The surface this binder covers is a stretch of β-strands with exposed hydrophobic side chains, bordered by acidic loops and an arginine-bearing helix. It belongs to chromobox-like protein 3 from Ascaridoidea, and the binder is an antibody Fv. All structures here, and every gain or loss in binding, come from computation and have not been checked by experiment.

Target, possibly a single domain of the protein: MDDVEGFDRGLEPQEIVGAMRSNDGEVKMLIKWKGCEEHDAVHAKLANERCPQLVIKFYEQRLQRNSCTRA

Starting design: VH: EVQLQQSGPGLVKPSQTLSLTCAISGDTKNPELYNPNWIRQSPSRGLEWLGRTYYESGWRNDYAVSVKSRITINPDTSKNQFSLQLNSVTPEDTAVYYCARANKMVFPDYESYVIMVWGQGTMVTVSS VL: QAVVTQPASVSGSPGQSITISCTGTSSDVGRYGSRSWYQQHPGKAPKLIIYEVSFRASGISYRFSGSKSGNTASLTISGLQAEDEANYYCSSNGRKYSFGGGTKVTVL

This is the structural model for those sequences.
Amino acid sequence: MDDVEGFDRGLEPQEIVGAMRSNDGEVKMLIKWKGCEEHDAVHAKLANERCPQLVIKFYEQRLQRNSCTRA
Amino acid sequence: EVQLQQSGPGLVKPSQTLSLTCAISGDTKNPELYNPNWIRQSPSRGLEWLGRTYYESGWRNDYAVSVKSRITINPDTSKNQFSLQLNSVTPEDTAVYYCARANKMVFPDYESYVIMVWGQGTMVTVSS
Amino acid sequence: QAVVTQPASVSGSPGQSITISCTGTSSDVGRYGSRSWYQQHPGKAPKLIIYEVSFRASGISYRFSGSKSGNTASLTISGLQAEDEANYYCSSNGRKYSFGGGTKVTVL
Repeated sequence: MDDVEGFDRGLEPQEIVGAMRSNDGEVKMLIKWKGCEEHDAVHAKLANERCPQLVIKFYEQRLQRNSCTRA
Repeated sequence: EVQLQQSGPGLVKPSQTLSLTCAISGDTKNPELYNPNWIRQSPSRGLEWLGRTYYESGWRNDYAVSVKSRITINPDTSKNQFSLQLNSVTPEDTAVYYCARANKMVFPDYESYVIMVWGQGTMVTVSS
Repeated sequence: QAVVTQPASVSGSPGQSITISCTGTSSDVGRYGSRSWYQQHPGKAPKLIIYEVSFRASGISYRFSGSKSGNTASLTISGLQAEDEANYYCSSNGRKYSFGGGTKVTVL
């Protein structure tokens, strides 16, 4: 159980760099924080609530990059 | 919590087939979202990835070049298991065998897979 | 298949920081290369510590950190403790997995 999410530490999100499905099947967003070397995996519904513009930017970047990816 | 439990014989004669099974317990939902893997470890070779199975319009496989002519990895989602078969074994196949499960990670321009959970390991000796 | 190279051993005293390198052989590994780090104590299965270069696995002490410059990933263990004595393996996590030769960490 993750007792502390990055948002509860008072950190400002800089970028969502990726997404993963954790071992419980839930989606987590991989967040890079401003001014911090630490990164966190945060539940997607929390990221959608707290930094929706970064989530949208992540998905937009993935749509743009899919056509440029080769093997 | 997800756990992997291995089973299978610890002694196999040369030229026979090594067969191991890995049972998944805890979170077994949506098996298509994960990649079963097999890895082995010996003093002479260290950790050696053998292969995986993954779902992409059906179950598919990726195998290490060193074993691809002899290896088969099969999922059995109805039993929450997956298996390893390695044909025509020799003493060089003596190792501790691990099953593992990888999680998919998605980035804007690529995907990767991270092995996050390992089984306990099974020592397999190939000897007459 | 990607090859990554690690030193055979690294040692440090309790409380010090140590760094283990993991060097790939191609720029493709450097640009899109994922690197993971696994800790293995004798008789135990490997345990994930760091994935995707710099993300700590759940439950892993913040004394463990990862970074990458060019083709070389680094695992840093700060505040070295006796229980950190183990073998550490770097992996390249493309479509196919590749493990480095392992680094034995000794706490003096």

Numbering runs sequentially along each chain, without an antibody scheme. Binder residues are marked VH or VL, and unmarked residues belong to the target. Each mutant is made from, and compared with, the best design so far, called the incumbent.

What happens when VH V106→P and VH D109→Q are made together in CDR-H3?

Result: The pair is expected to reduce affinity sharply. In the incumbent, VH V106 shares a main-chain hydrogen bond with A19 and rests against R62, while VH D109 contacts R65 and T69. The mutant cannot be placed reliably. Proline lacks an amide hydrogen and may break the pairing with the target strand, though neither swap is tested alone.

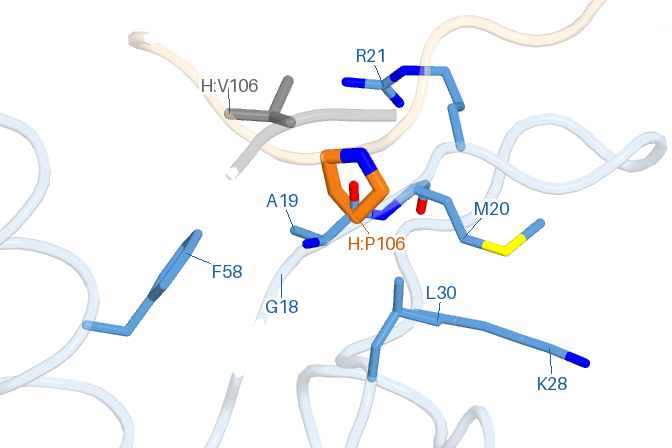
VH V106→P is laid onto the incumbent's pose near A19, M20 and F58, with the old side chain gray, the new one orange and target residues blue. Only one of the repeated predictions is pictured each time, with dashes for its possible hydrogen bonds; a bond that most other predictions lack is treated as absent in the text.

How does VH D27→R in CDR-H1 fare alongside VH E111→M in CDR-H3?

Result: The calculation disfavors this mutant. VH D27 gives up its contact with D24 and its hydrogen bond to the G25 backbone, and VH E111 its salt bridge with R62. Neither replacement finds a lasting partner. The binder also shifts, and VH L33 leaves R21, so the cost may be spread over several sites.

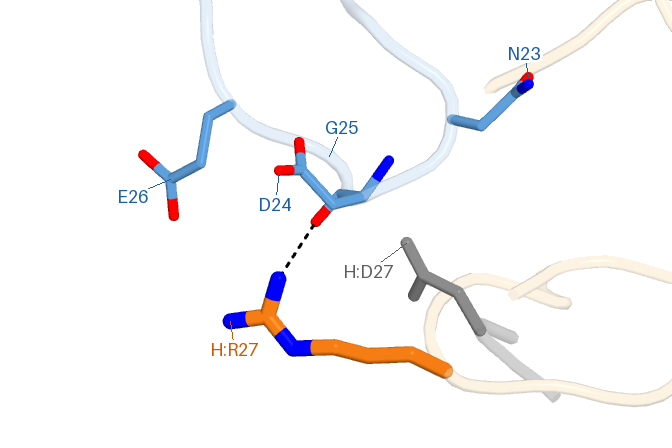
VH D27→R is shown with N23, D24, G25 and E26.

Does VH M116→F in CDR-H3 change anything?

Result: Predicted affinity is essentially unchanged, and the incumbent stays. Both side chains lie against M20, which suggests that either hydrophobic shape serves and the ring adds little.

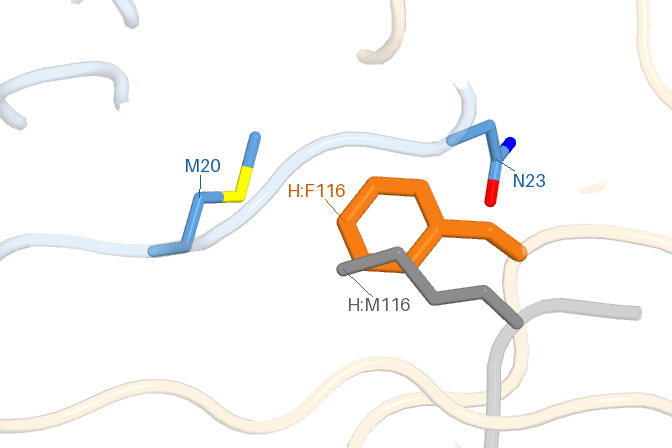
VH M116→F appears beside M20 and N23.

What about VH L33→M in CDR-H1 with VL F55→G in CDR-L2?

Result: These swaps are expected to reduce affinity. Methionine keeps the leucine's contact with R21. Glycine removes the ring that covers L30 and H39, leaving a backbone hydrogen bond to H39. Lost hydrophobic cover is a plausible cause, despite new contacts from VL Y51 to L30 and VL S54 to E37, but the methionine may contribute too.

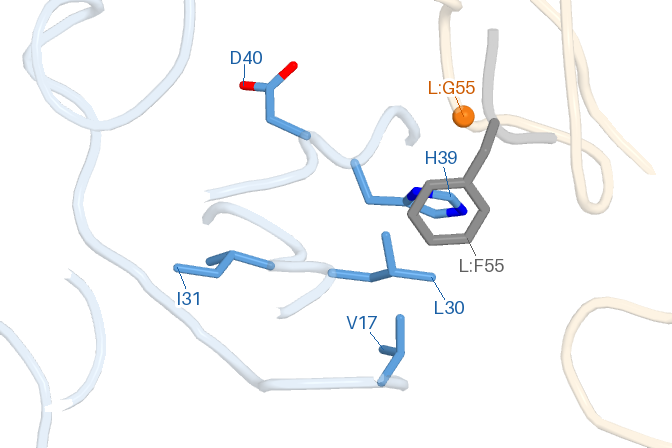
VL F55→G is drawn with V17, L30 and H39.

What does VH Y110→H do in CDR-H3?

Result: The calculation sees little difference, and the swap is not kept. Tyrosine only grazes R62, and histidine has no regular partner, so this position seems peripheral. A new hydrogen bond from VL Y62 to E5 brings no clear benefit.

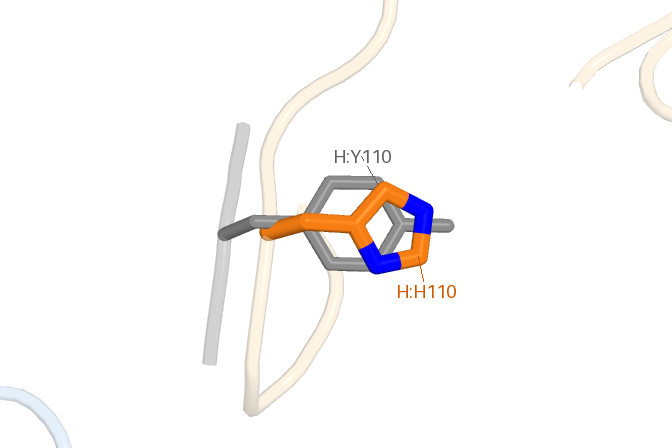
VH Y110→H is shown with no target residue near enough to draw.

How do VH Y34→R in CDR-H1 and VH M105→W in CDR-H3 perform?

Result: They are strongly disfavored by the calculation. In the incumbent, VH Y34 hydrogen-bonds to the S22 backbone and VH M105 nestles against M20 and L30. The mutant has no trustworthy modelled arrangement. Tryptophan might crowd the strand surface, or arginine might be repelled by R21, but both ideas are conjecture.

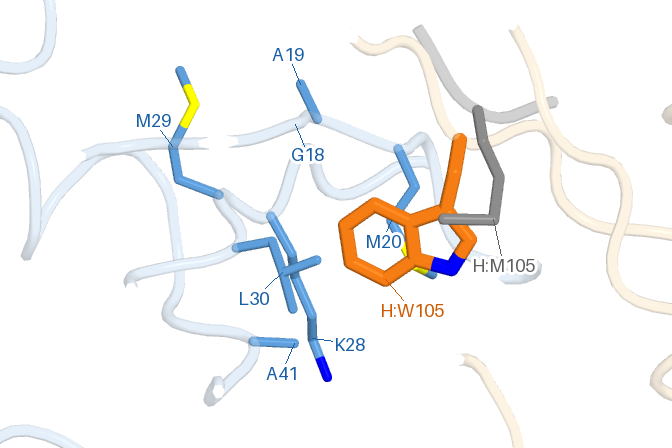
VH M105→W is shown near A19, M20, L30 and A41.

What follows from VH F107→D and VH D109→S, both in CDR-H3?

Result: Affinity is expected to fall. The ring of VH F107 covers V17, G18 and L30, and VH D109 lies along R65. The mutant's placement is uncertain, so its contacts are unknown. A charge on that nonpolar patch is probably costly, though its effect cannot be separated from the serine's.

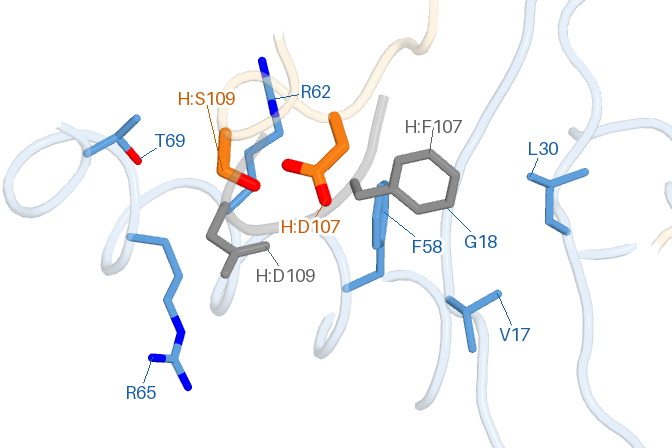
VH F107→D and VH D109→S are laid onto the incumbent's pose near V17, L30, R62 and R65.

What is the effect of VH L33→D in CDR-H1?

Result: This swap is expected to enhance affinity, and the mutant becomes the incumbent. Leucine simply leans on R21. Aspartate keeps that contact and adds a salt bridge, while VH N30 also comes against the arginine. Matching this exposed positive charge is the likely source of the gain.

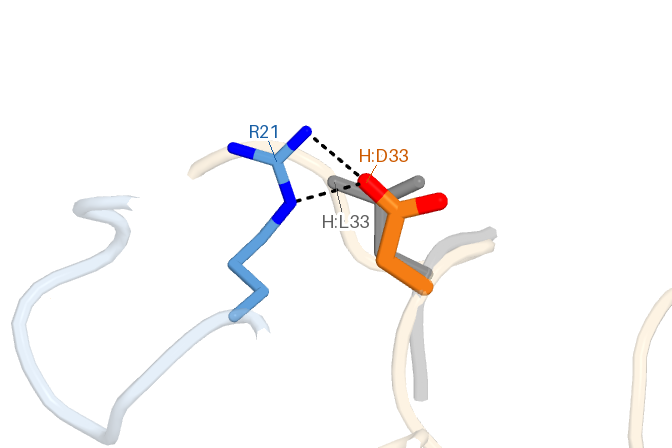
VH L33→D is shown with R21.

Does it matter if VH Y34→F is combined with VH Y110→Q?

Result: The combination is disfavored by the calculation. Phenylalanine touches S22 but loses the tyrosine's hydrogen bond to that backbone and its contact with R21. Glutamine brushes R62 as lightly as VH Y110 does. The missing hydroxyl of VH Y34 is the likelier cause, and a salt bridge gained between VL R56 and E38 does not make up the loss.

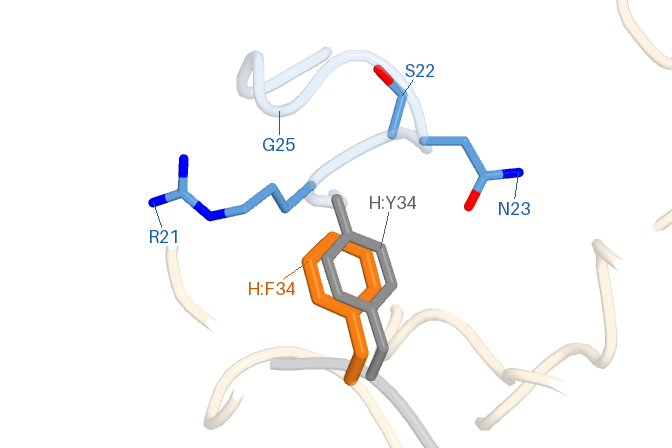
VH Y34→F appears with R21, S22, N23 and G25.

Where do VH D27→H and VH D109→Y leave the design?

Result: They are expected to reduce affinity. Histidine stays against D24 without the hydrogen bond to G25. Tyrosine stays against R65 without the salt bridge that VH D109 makes in this incumbent. VH N30 and VH Y34 also lose their hold on the strand around R21. New hydrogen bonds to N23 and E5 apparently fail to compensate.

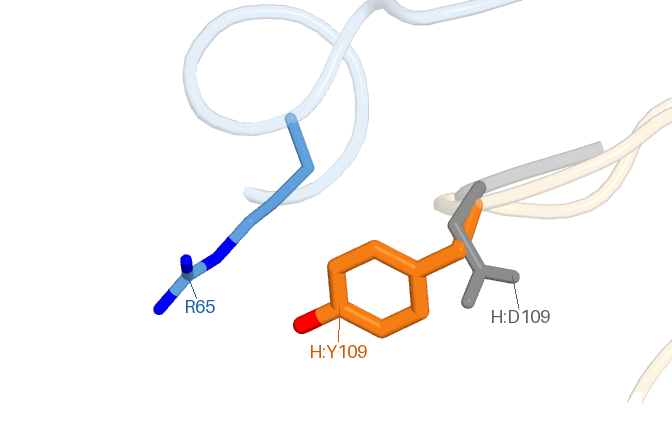
VH D109→Y is drawn beside R65.

How does VH V106→L fare with VH D109→S?

Result: The calculation disfavors the pair. Leucine preserves the main-chain bond to A19 and the contact with R62, but no longer fits snugly against A19. Serine loses the salt bridge and hardly reaches R65, and VL Y62 lets go of D3. Either swap could be responsible.

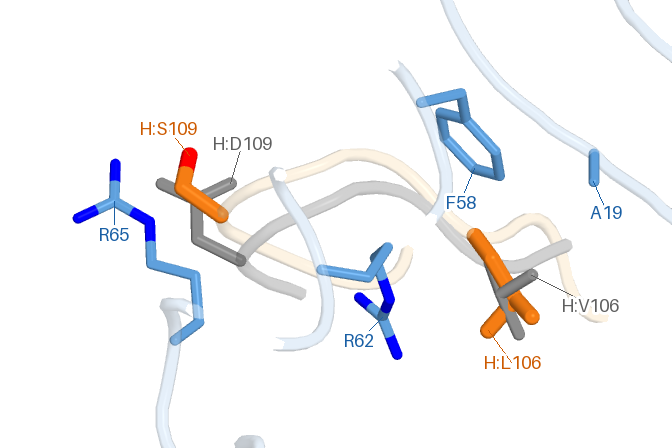
VH V106→L and VH D109→S are shown with A19, F58, R62 and R65.

What comes of VL F55→L?

Result: Expected affinity stays about level, so the incumbent is retained. Leucine still meets L30, H39 and D40, though not V17. Nearby, VL R56 moves away from the like-charged R9 and pairs with E38, while VL Y62 trades D3 for R9. An aromatic ring seems dispensable here if a hydrophobic side chain remains.

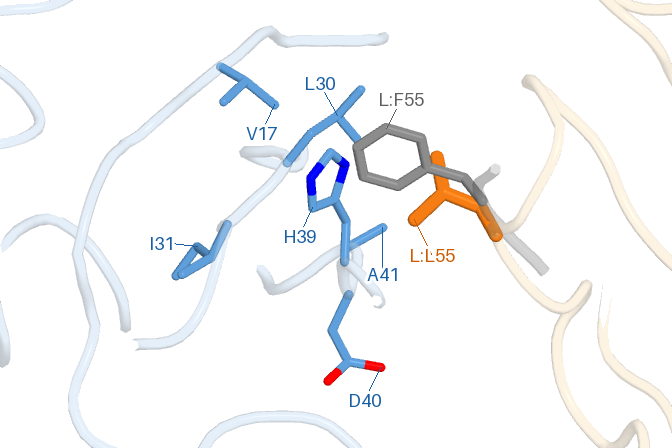
VL F55→L is shown among V17, L30, H39 and D40.

And VH P108→V in CDR-H3 together with VL F55→V?

Result: This mutant is favored by the calculation, and both swaps enter the incumbent. VH V108 keeps the proline's contacts with F58 and Q61 and reaches R65, further along the helix. VL V55 gives up V17 but gains A41, while VL S54 adds a hydrogen bond to H39 and VL R56 a salt bridge to E38. Broader helix contact and a resettled CDR-L2 are both plausible contributors.

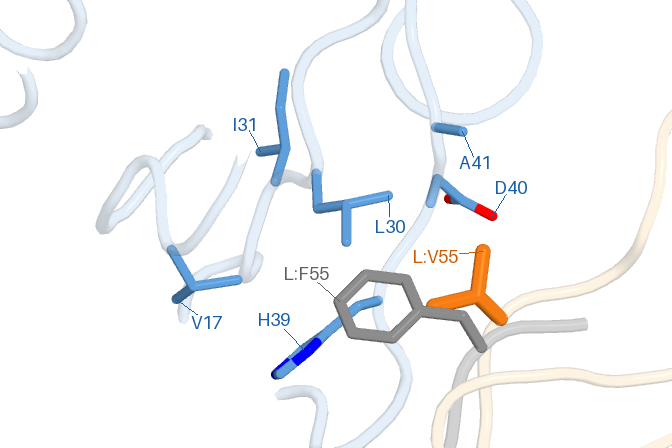
VL F55→V is drawn with V17, L30, H39, D40 and A41.

What if VH N30→Y in CDR-H1 accompanies VL V55→F?

Result: The two are expected to enhance affinity, and both are carried forward. Tyrosine, like asparagine, lies against R21, but offers the cation a broad aromatic face. The restored phenylalanine leaves A41 and spans V17, L30, I31, K32, H39 and D40, and VL S54 pairs backbone to backbone with H39. Neither swap can take sole credit. VH D27 loses its contacts with D24 and G25, so these appear not to be essential.

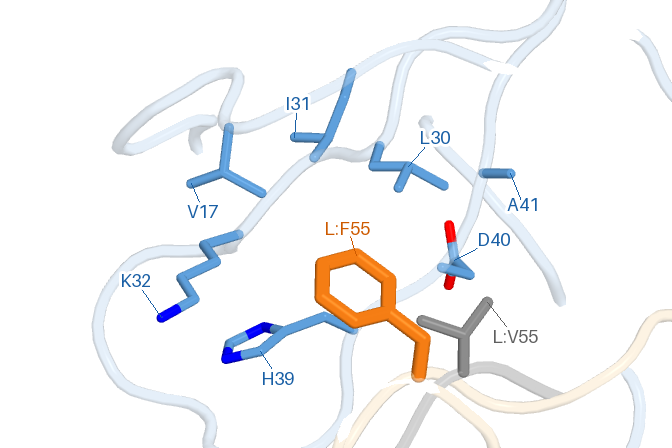
VL V55→F is shown with V17, L30, I31, K32, H39 and D40.

How does the design respond to VH K104→T in CDR-H3 and VL Y51→K in the framework?

Result: A large drop in affinity is expected. In the incumbent, VH K104 merely skims A19, M20 and R21, whereas VL Y51 sits on M20 and L30. No dependable complex emerges for the mutant. A lysine on that hydrophobic pair is the natural suspect, although threonine could also disturb the CDR-H3 loop.

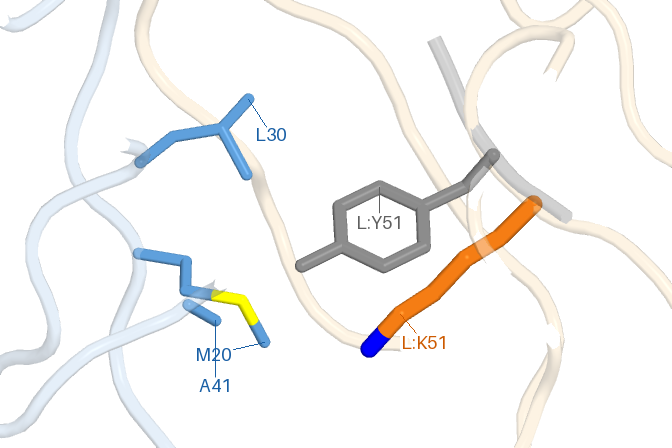
VL Y51→K appears near M20, L30 and A41.

What does VH Y30→D do?

Result: It is disfavored by the calculation. Aspartate fails to keep the tyrosine's contact with R21, and VH Y34 loses both R21 and its hydrogen bond to S22. The comparison with VH D33 suggests that an acid near this arginine helps only where the geometry lets the charges pair.

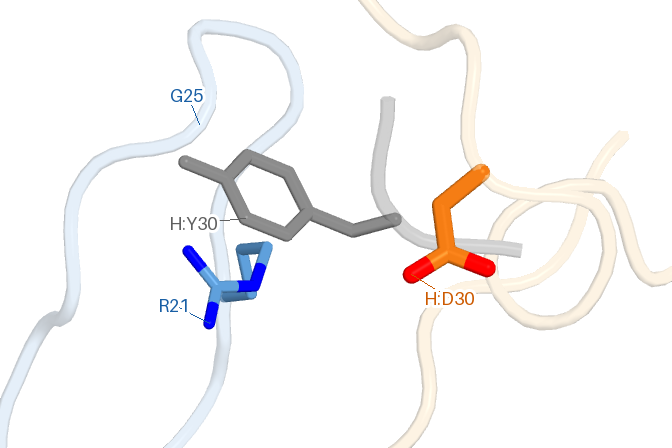
VH Y30→D is shown with R21 and G25.

What happens with VH Y34→M in CDR-H1 plus VH R101→H in CDR-H3?

Result: The swaps are expected to reduce affinity. Histidine meets N23 closely and hydrogen-bonds to it, where arginine only brushes it. Methionine, however, keeps neither of the tyrosine's contacts with R21 and S22. VH D33 fits less closely against R21, and VH N103 loses its hydrogen bonds to R21 and N23. The wider disruption seems to outweigh the local gain.

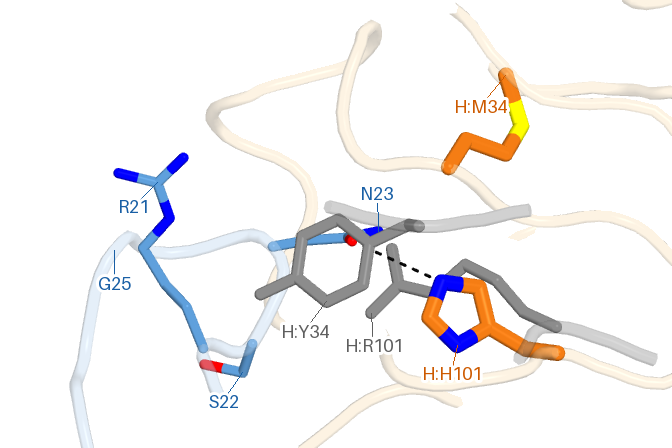
VH Y34→M and VH R101→H are drawn with R21, S22, N23 and G25.

Which design comes out best overall?

It carries VH N30→Y, VH L33→D and VH P108→V, with VL back at its starting sequence. The calculation favors it over the start by a large margin and models its interface with confidence.

Final design: VH: EVQLQQSGPGLVKPSQTLSLTCAISGDTKYPEDYNPNWIRQSPSRGLEWLGRTYYESGWRNDYAVSVKSRITINPDTSKNQFSLQLNSVTPEDTAVYYCARANKMVFVDYESYVIMVWGQGTMVTVSS VL: QAVVTQPASVSGSPGQSITISCTGTSSDVGRYGSRSWYQQHPGKAPKLIIYEVSFRASGISYRFSGSKSGNTASLTISGLQAEDEANYYCSSNGRKYSFGGGTKVTVL

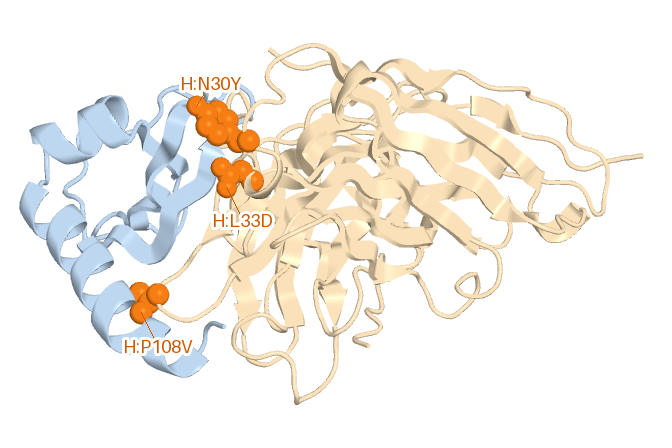
The whole final complex is shown with the target pale blue, the binder pale orange and the side chains that differ from the start as orange spheres.

What does this target want from a binder?

The predictions favor hydrophobic cover over V17, M20 and L30, supplied by VH M105, VH F107, VH M116, VL Y51 and VL F55. There is some latitude, since phenylalanine serves at VH 116, and leucine or valine can be accommodated at VL 55. They also favor main-chain pairing of VH V106 with A19 and of VL S54 and VL R56 with H39. Valine at VH 108 fits against the helix at F58, Q61 and R65, though its benefit is seen only within a pair of swaps.

Around R21, the preferred arrangement is an acid at VH 33, the one gain traced to a single swap, flanked by tyrosines at VH 30 and VH 34. Hydrogen bonds from VH Y34 to S22, and from VH N103 to R21 and N23, complete it.

The predictions disfavor aspartate at VH 30. On the less direct evidence of paired swaps, they also argue against charges at VH 107 or VL 51, proline at VH 106, tryptophan at VH 105, glycine at VL 55 and replacing VH Y34. Keeping the CDR-H3 acids looks prudent too: every mutant lacking VH D109 or VH E111 is disfavored, although in the final model only VH E111 holds a salt bridge, now with R70.